# Redesigning a minibinder for a RelE-family toxin

On this bacterial RelE-family toxin, the binding site mixes leucines with arginines, acidic residues and exposed loops. A binder has to cover the nonpolar surface while finding partners for any polar groups it takes out of water. All structures and binding effects here are computed estimates, with no experiment behind them.

Target sequence: MNYEVRLTSEAVKTLDRMDSKPEKHTCSRLHELSDDPLDPRLSKPLTDMEGLRSSRVGGWRILYTIDNSANAVIVLAVRPRGQAYRYLG

Starting minibinder, 93 residues: QSIRERLENLANFLLIAIDFLEDEDEEEENENENPGDAIELAEAAANGDITDEEFVKRLRGLSKRQRKRLYKLMKEELGEALAAILDLMARNQ

The two are predicted to dock like this:
Amino acid sequence: MNYEVRLTSEAVKTLDRMDSKPEKHTCSRLHELSDDPLDPRLSKPLTDMEGLRSSRVGGWRILYTIDNSANAVIVLAVRPRGQAYRYLG
Amino acid sequence: QSIRERLENLANFLLIAIDFLEDEDEEEENENENPGDAIELAEAAANGDITDEEFVKRLRGLSKRQRKRLYKLMKEELGEALAAILDLMARNQ
């Protein structure tokens, strides 16, 4: 069963700024999620949030939800893993 | 500010907070126990009135208890914004 993958404008901008290799792997993962967005090998639910899931792709993490009424995977954010504290300088 | 912008802001900063809580040494304690600090930071994140760098700086300045409060607040607001958007989409079908 294929879901439509919908990305926020910020998620699209992030994909556009990635190096080509991690971008290819992330897009491949999004394709896999379009086929089975609940596959526990691909992602896990966020702790204490049943409607949100995250998927790790190398050094990156995808946050998304599933809208079954629209048959869509809604990608809310894409961010590098373990990079947030680097901004503290 | 639209509900879509609020959702995108909360999702962005929630991922930052998750990475911080999972990867940071949580043994560093801050004595600031002002409950309003977590609420104020969550609202700044939701409104997009804060940069990623400033968010992390303020997150690091919170106590362990206030960081958990922030995370819960942001999850609740994200869930509310998401529910509102999904409801609007269903009504337009």
């Amino acid at each position: 069963m294929n879901y439509e993958v919908r990305l926020t404008s910020e998620a699209v901008k992030t994909l556009d700024r990635m190096d080509s290799k991690p971008e290819k792997h992330t897009c491949s993962r999004l394709h896999e999620l379009s086929d089975d967005p609940l596959d526990p090998r691909l992602s896990k639910p966020l702790t204490d949030m049943e409607g949100l899931r995250s998927s790790r792709v190398g050094g990156w993490r995808i946050l998304y939800t599933i809208d079954n009424s629209a048959n869509a995977v809604i990608v809310l954010a894409v961010r590098p893993r373990g990079q947030a504290y680097r901004y503290l300088g | 500010q639209s509900i879509r912008e609020r959702l995108e802001n909360l999702a962005n900063f929630l991922l930052i907070a998750i990475d911080f809580l999972e990867d940071e040494d949580e043994e560093e304690e801050n004595e600031n126990e002002n409950p309003g600090d977590a609420i104020e930071l969550a609202e700044a994140a939701a409104n997009g009135d804060i940069t990623d760098e400033e968010f992390v700086k303020r997150l690091r300045g919170l106590s362990k208890r206030q960081r958990k409060r922030l995370y819960k607040l942001m999850k609740e607001e994200l869930g509310e914004a998401l529910a509102a958007i999904l409801d609007l989409m269903a009504r337009n079908q």

The binder's helix 1 crosses the target's strands, placing Leu15 against target Arg61, Leu63, Ala77 and Arg79. Helix 3 meets the target's C-terminal region, and helix 4 runs from target Thr47 to Asp67. Each variant is built on the best design so far, called the baseline, and every mutation is in the binder.

## Ala11→Val + Glu24→Gln

Ala11→Val + Glu24→Gln is likely detrimental to binding, relative to the baseline. Ala11 rests against target Leu76, while Glu24 sits in a loop without a stable partner. The variant cannot be placed reliably on the target. Valine may crowd a space suited to a methyl group, but the two mutations are not separated.

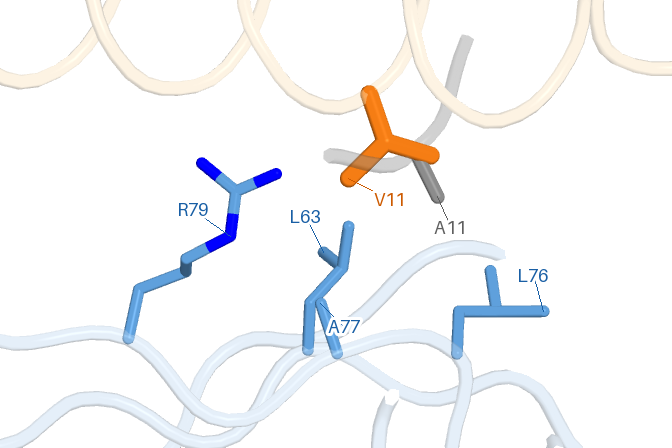
Ala11→Val near target Leu63, Leu76, Ala77 and Arg79, with the old side chain gray, the new one orange and target residues blue. In every panel, a dashed line is a polar contact in that particular model; the text goes by what most predictions agree on, which may be fewer bonds.

## Glu53→Lys + Arg60→Lys

Introducing Glu53→Lys + Arg60→Lys leaves predicted affinity about where it was. Both original helix 3 residues only graze the target's C-terminal helix. Lys53 now lies against target Tyr87 and Lys60 against target Leu88, but these contacts apparently add little, and the baseline stands.

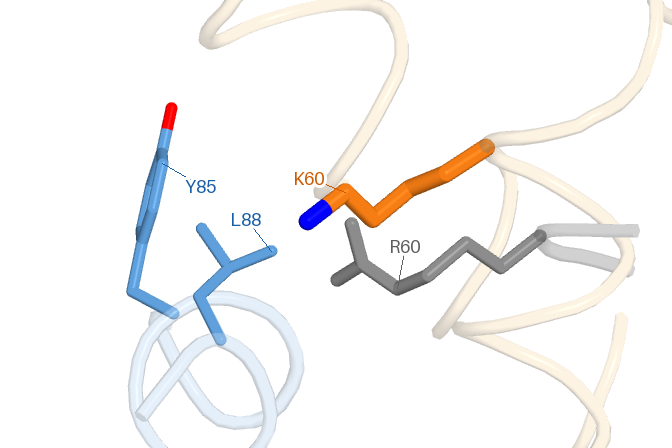
Arg60→Lys beside target Tyr85 and Leu88.

## Glu8→Tyr + Met89→Asp

With Glu8→Tyr + Met89→Asp, the modelled binder is neither tighter nor weaker. In helix 1, tyrosine exchanges glutamate's contact with target Thr8 for one with target Glu10. In helix 4, aspartate gives up methionine's faint contacts around target Arg6 and Asp67. Both positions seem tolerant, and neither mutation is kept.

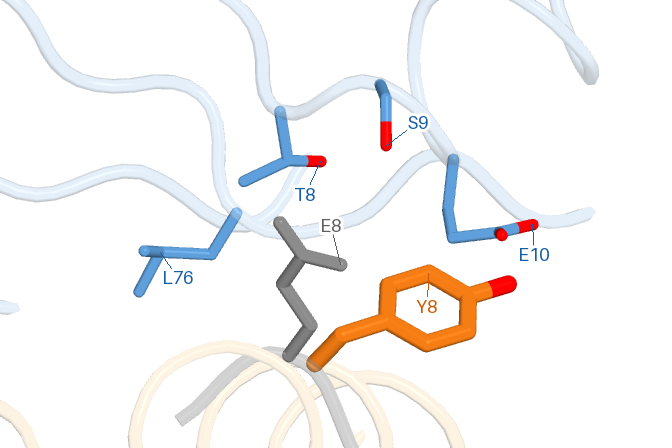
Glu8→Tyr with target Thr8, Ser9, Glu10 and Leu76.

## Asp52→Glu + Lys57→Arg

The interface with Asp52→Glu + Lys57→Arg is likely better than the baseline's. Asp52 already forms a salt bridge with target Arg79. Glutamate, one methylene longer, preserves it while also packing against and hydrogen bonding to target Tyr87. Position 57 has no lasting target contact either way, so extra reach at 52 is the plausible, though unisolated, explanation.

Elsewhere, binder Asp19 gains hydrogen bonds to the backbone of target Gln83 and Ala84, and binder Phe20 meets that alanine. Binder Lys75 loses its hydrogen bond to target Thr47 and its contact with target Met49. This variant becomes the baseline.

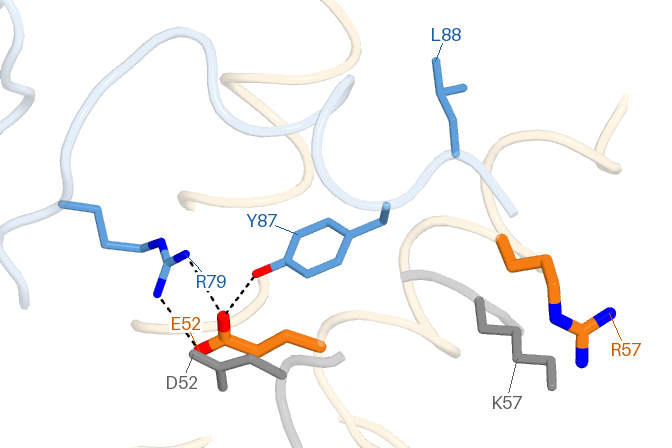
Asp52→Glu + Lys57→Arg with target Arg79, Tyr87 and Leu88.

## Leu15→Met + Glu52→Ala

Leu15→Met + Glu52→Ala gives a much worse binder in the prediction, with no dependable binding pose. Flexible methionine may fill Leu15's seat on the target's strands poorly, and alanine cannot reproduce Glu52's bonds to target Arg79 and Tyr87. Both mutations affect partners of that arginine, and either could be responsible.

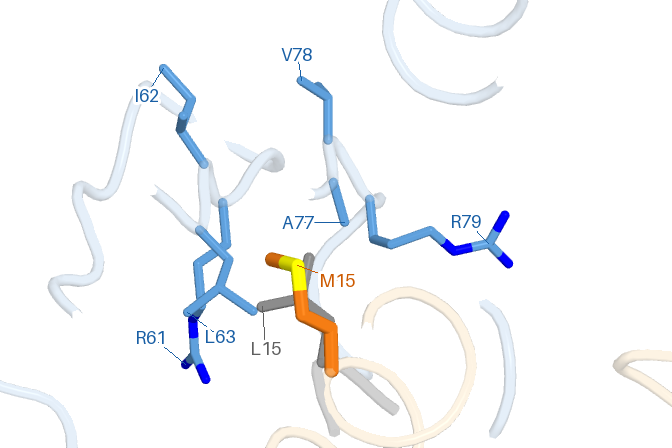
Leu15→Met among target Arg61, Leu63, Ala77 and Arg79.

## Phe20→Leu + Glu22→Lys

Phe20→Leu + Glu22→Lys pushes predicted binding sharply downward. In the baseline, these helix 1 residues contact target Ala84 and form a salt bridge with target Arg61, respectively. The variant has no trustworthy pose. Lysine would put a positive charge beside the arginine, although losing the aromatic ring may also matter.

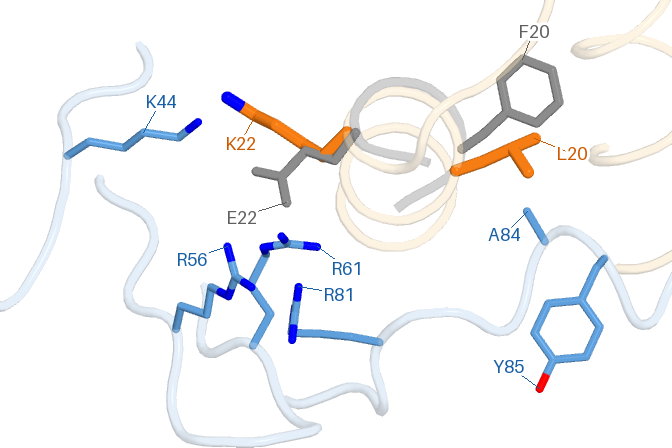
Phe20→Leu + Glu22→Lys, overlaid on the earlier design's pose, near target Lys44, Arg56, Arg61, Arg81, Ala84 and Tyr85.

## Ile16→Met + Glu22→Arg

Ile16→Met + Glu22→Arg is likely very detrimental to binding, and again the placement is uncertain. Methionine replaces an isoleucine that lies against target Arg79, while arginine removes the acidic partner of target Arg61. Two different cations at 22 have now accompanied large losses, which suggests that this basic patch prefers an acid, though neither was tried alone.

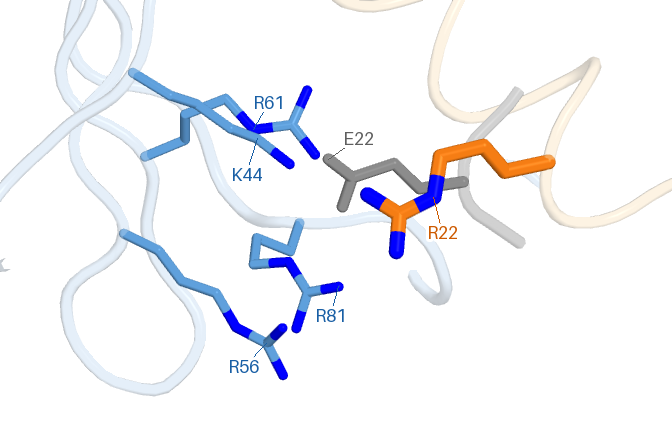
Glu22→Arg near target Lys44, Arg56, Arg61 and Arg81.

## Val56→Ala + Leu78→Ile

Introducing Val56→Ala + Leu78→Ile lowers predicted affinity. Position 56 in helix 3 still touches target Tyr87, and position 78 in helix 4 still touches target Leu52. An unfavorable approach between binder Glu8 and target Glu10 even disappears. The contacts do not explain the loss, though alanine may simply bury less nonpolar surface.

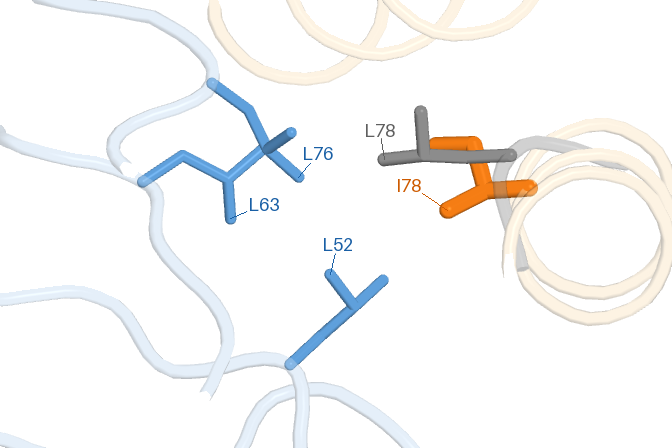
Leu78→Ile against target Leu52, Leu63 and Leu76.

## Asp23→Asn

Once Asp23→Asn is introduced, the binder is predicted to bind more tightly. This helix 1 residue goes from brushing target Gly82 to brushing target Tyr85. Binder Val56 gains contact with target Leu88, while binder Phe20 leaves target Ala84. No strong new bond accounts for the gain; perhaps removing a charge next to the acidic Asp19 and Glu22 helps the helix settle. Asn23 is carried forward.

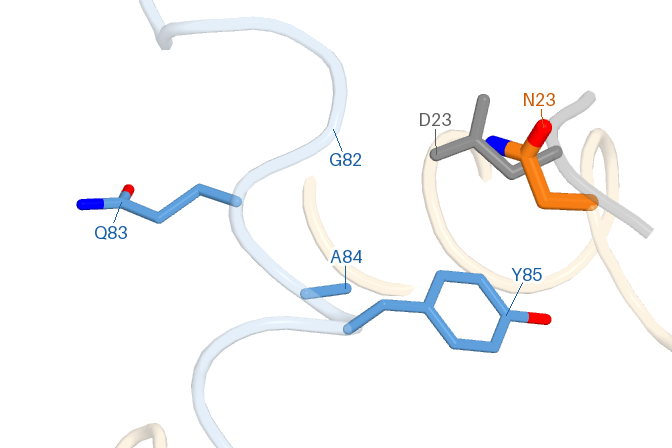
Asp23→Asn beside target Gly82, Gln83, Ala84 and Tyr85.

## Leu78→Phe + Leu86→Phe

The interface with Leu78→Phe + Leu86→Phe is likely far worse than the baseline's. Both helix 4 rings touch more of the target: Phe78 adds Leu76 to Leu52, and Phe86 adds Ile74 to Asp67. However, binder Ile18 loses target Arg61, and binder Lys75 shifts from target Thr47 to Met49. The extra bulk may wedge the surfaces out of their best fit.

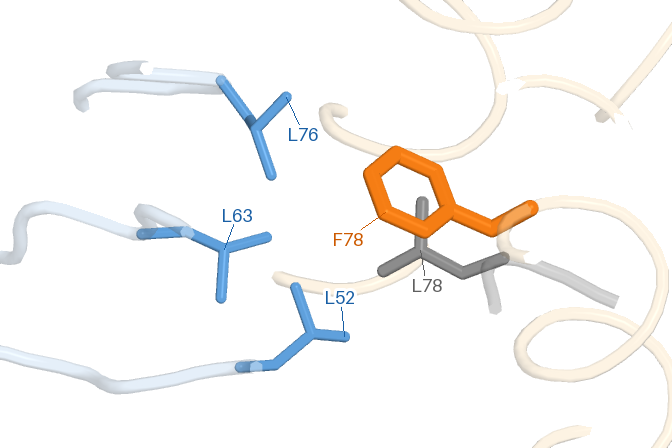
Leu78→Phe with target Leu52, Leu63 and Leu76.

## Asp19→Glu

Asp19→Glu yields a much worse predicted binder. From helix 1, aspartate hydrogen bonds to the backbone of target Gly82, Gln83 and Ala84, where a loop turns into the C-terminal helix. Glutamate keeps only the bond to Gly82, and binder Ile18 loses target Arg61. With charge unchanged, geometry is the likely cause: the added methylene appears to carry the carboxylate past its backbone partners.

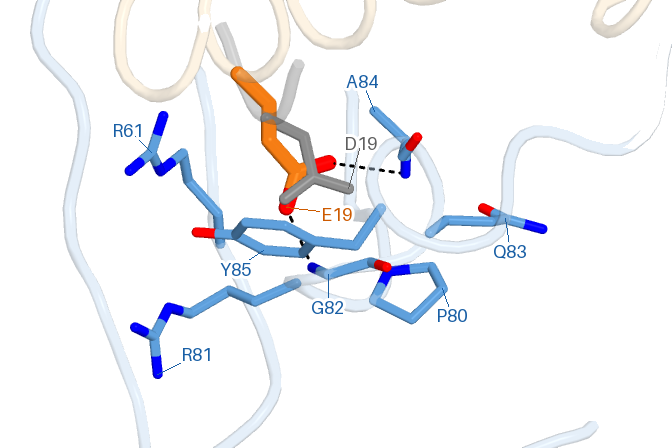
Asp19→Glu beside target Arg81, Gly82, Gln83 and Ala84.

## Lys75→Ile + Ala83→Arg

Lys75→Ile + Ala83→Arg drives predicted binding strongly upward. Ile75 retains lysine's contacts with target Leu46 and Thr47 and adds target Glu50. Two turns along helix 4, Arg83 forms a salt bridge with that glutamate, where alanine had no regular partner. Nonpolar packing and a complementary charge plausibly secure this loop together, though their shares are unknown. Both mutations enter the baseline.

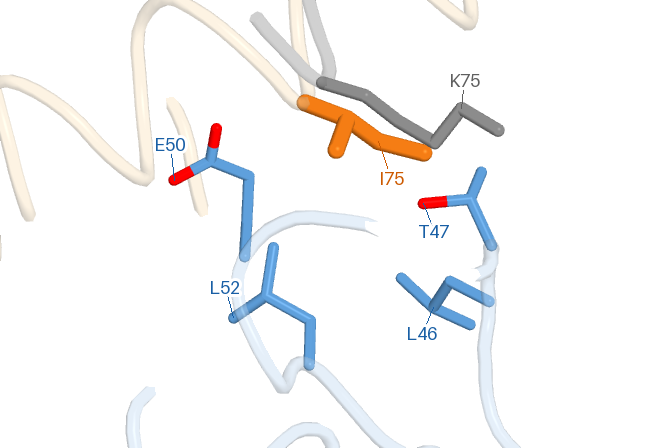
Lys75→Ile against target Leu46, Thr47, Glu50 and Leu52.

## Val56→Arg + Glu76→Trp

Val56→Arg + Glu76→Trp is likely to harm binding severely. Val56 nestles among target Ala84, Tyr87 and Leu88, whereas arginine abandons that packing and approaches the like-charged target Arg79. Binder Asp19 trades its backbone bonds to target Gln83 and Ala84 for a salt bridge with target Arg61. Position 76 only skims the target in either form, so Arg56 is the stronger suspect.

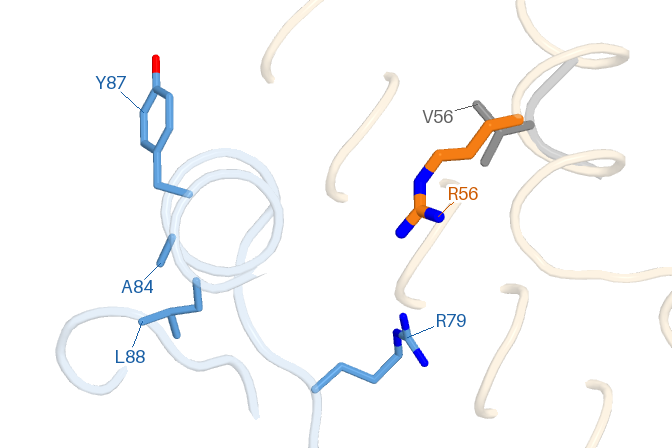
Val56→Arg among target Arg79, Ala84, Tyr87 and Leu88.

## Ala11→Val + Glu52→Ala

Introducing Ala11→Val + Glu52→Ala greatly lowers predicted affinity. Val11 still touches target Leu76, but Ala52 loses the bonds to target Arg79 and Tyr87 and meets target Tyr85 and Leu88 instead. The binder shifts, drawing Leu14 off target Leu46 and Leu15 off target Arg61 and Ala77. Each mutation has now appeared in two unfavorable pairs, which casts doubt on both without isolating either.

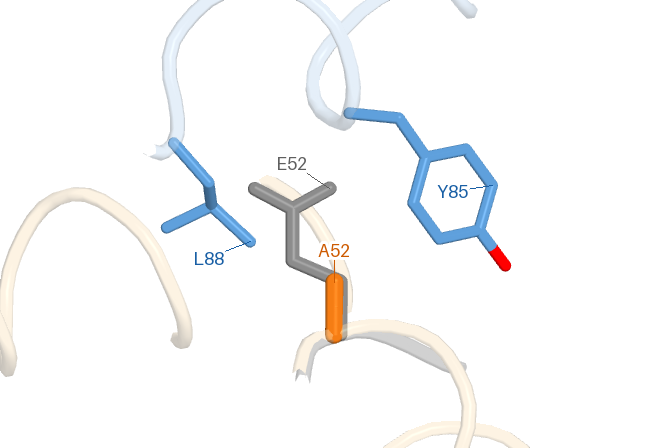
Glu52→Ala near target Tyr85 and Leu88, with the old binder overlaid on the new pose.

## Asn12→Asp + Met89→Ala

With Asn12→Asp + Met89→Ala, the binder is expected to hold about as tightly as the baseline. Asn12 in helix 1 hydrogen bonds to target Arg79, yet aspartate makes only glancing contact with it and target Ala77. A nearby opposite charge does not guarantee a salt bridge. Ala89 loses a marginal contact with target Arg6. Neither mutation is retained.

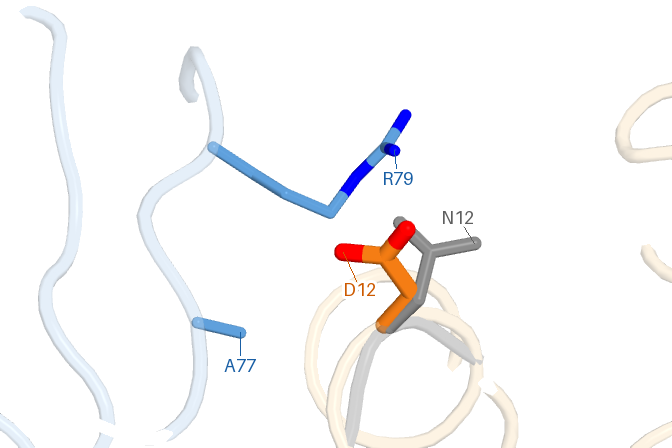
Asn12→Asp near target Ala77 and Arg79.

## Leu78→Val + Leu82→Met

The interface with Leu78→Val + Leu82→Met is likely on a par with the baseline's, which stays in place. Val78 still reaches target Leu52, while position 82 moves from target Thr65 to Ile74. Helix 4 appears to accept modest aliphatic changes here, so branching near the backbone at 78 is unlikely by itself to explain the earlier loss with isoleucine.

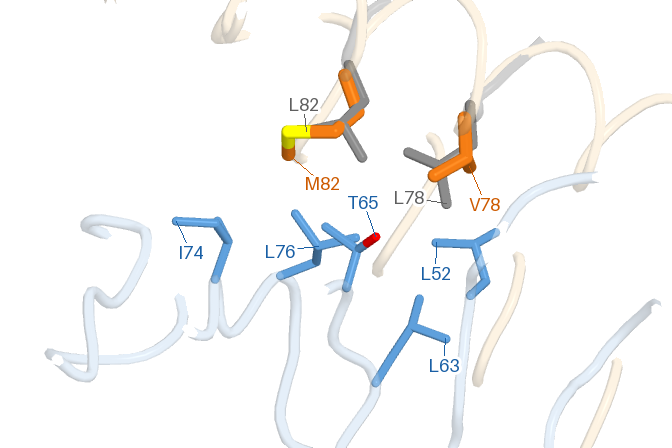
Leu78→Val + Leu82→Met with target Leu52, Leu63, Thr65, Ile74 and Leu76.

## Phe20→Met + Gly79→Arg

Phe20→Met + Gly79→Arg makes a worse binder in the model. By now Phe20 lies against target Tyr85 and Leu88, with a backbone hydrogen bond to the tyrosine. Methionine keeps both contacts and adds target Ala84, but the hydrogen bond goes. The binder's new Arg79 hardly reaches target Glu50 and Leu52. Losing the ring may be the cost, consistent with the Leu20 variant, though both had companion mutations.

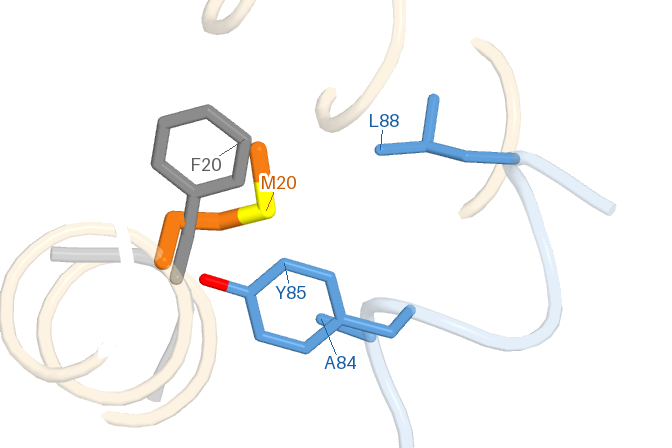
Phe20→Met beside target Ala84, Tyr85 and Leu88.

## The resulting design and the target's preferences

The best design carries Asp23→Asn + Asp52→Glu + Lys57→Arg + Lys75→Ile + Ala83→Arg. It is predicted to bind far better than the starting design, with a confidently modelled interface.

Final sequence: QSIRERLENLANFLLIAIDFLENEDEEEENENENPGDAIELAEAAANGDITEEEFVRRLRGLSKRQRKRLYKLMIEELGEALRAILDLMARNQ

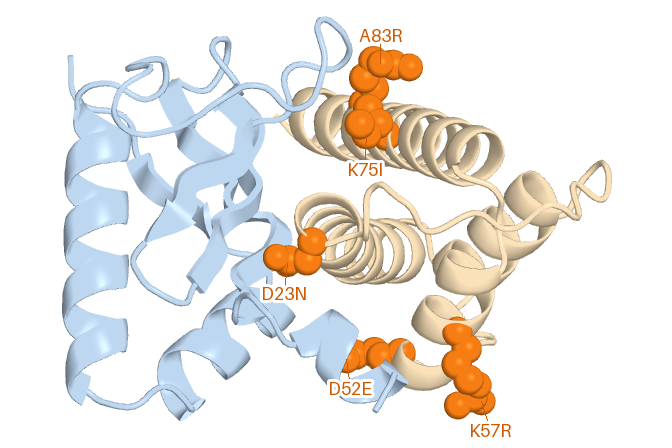
The whole final complex, with the target pale blue, the binder pale orange and side chains that differ from the start as orange spheres.

The predictions favor a compact nonpolar center, with the binder's small Ala11 on target Leu76, Leu15 across the strands, and moderate aliphatic side chains at 78 and 82. Against the target's C-terminal helix, they favor the binder's aromatic Phe20, nonpolar Val56 and neutral Asn23.

Around that center, they favor charges with the proper reach: a short aspartate at binder position 19 for the target's Gly82–Ala84 backbone, glutamate at 22 for target Arg61, and a long glutamate at 52 for target Arg79 and Tyr87. The loop bearing target Glu50 is best served by binder Ile75 and Arg83 together, while binder positions 8, 53, 60 and 89 seem permissive.

The clearest thing to avoid is lengthening binder Asp19. On the evidence of paired mutations, the predictions also disfavor cations at binder positions 22 and 56, removing the acid at 52, enlarging Ala11, and placing aromatic rings at both 78 and 86.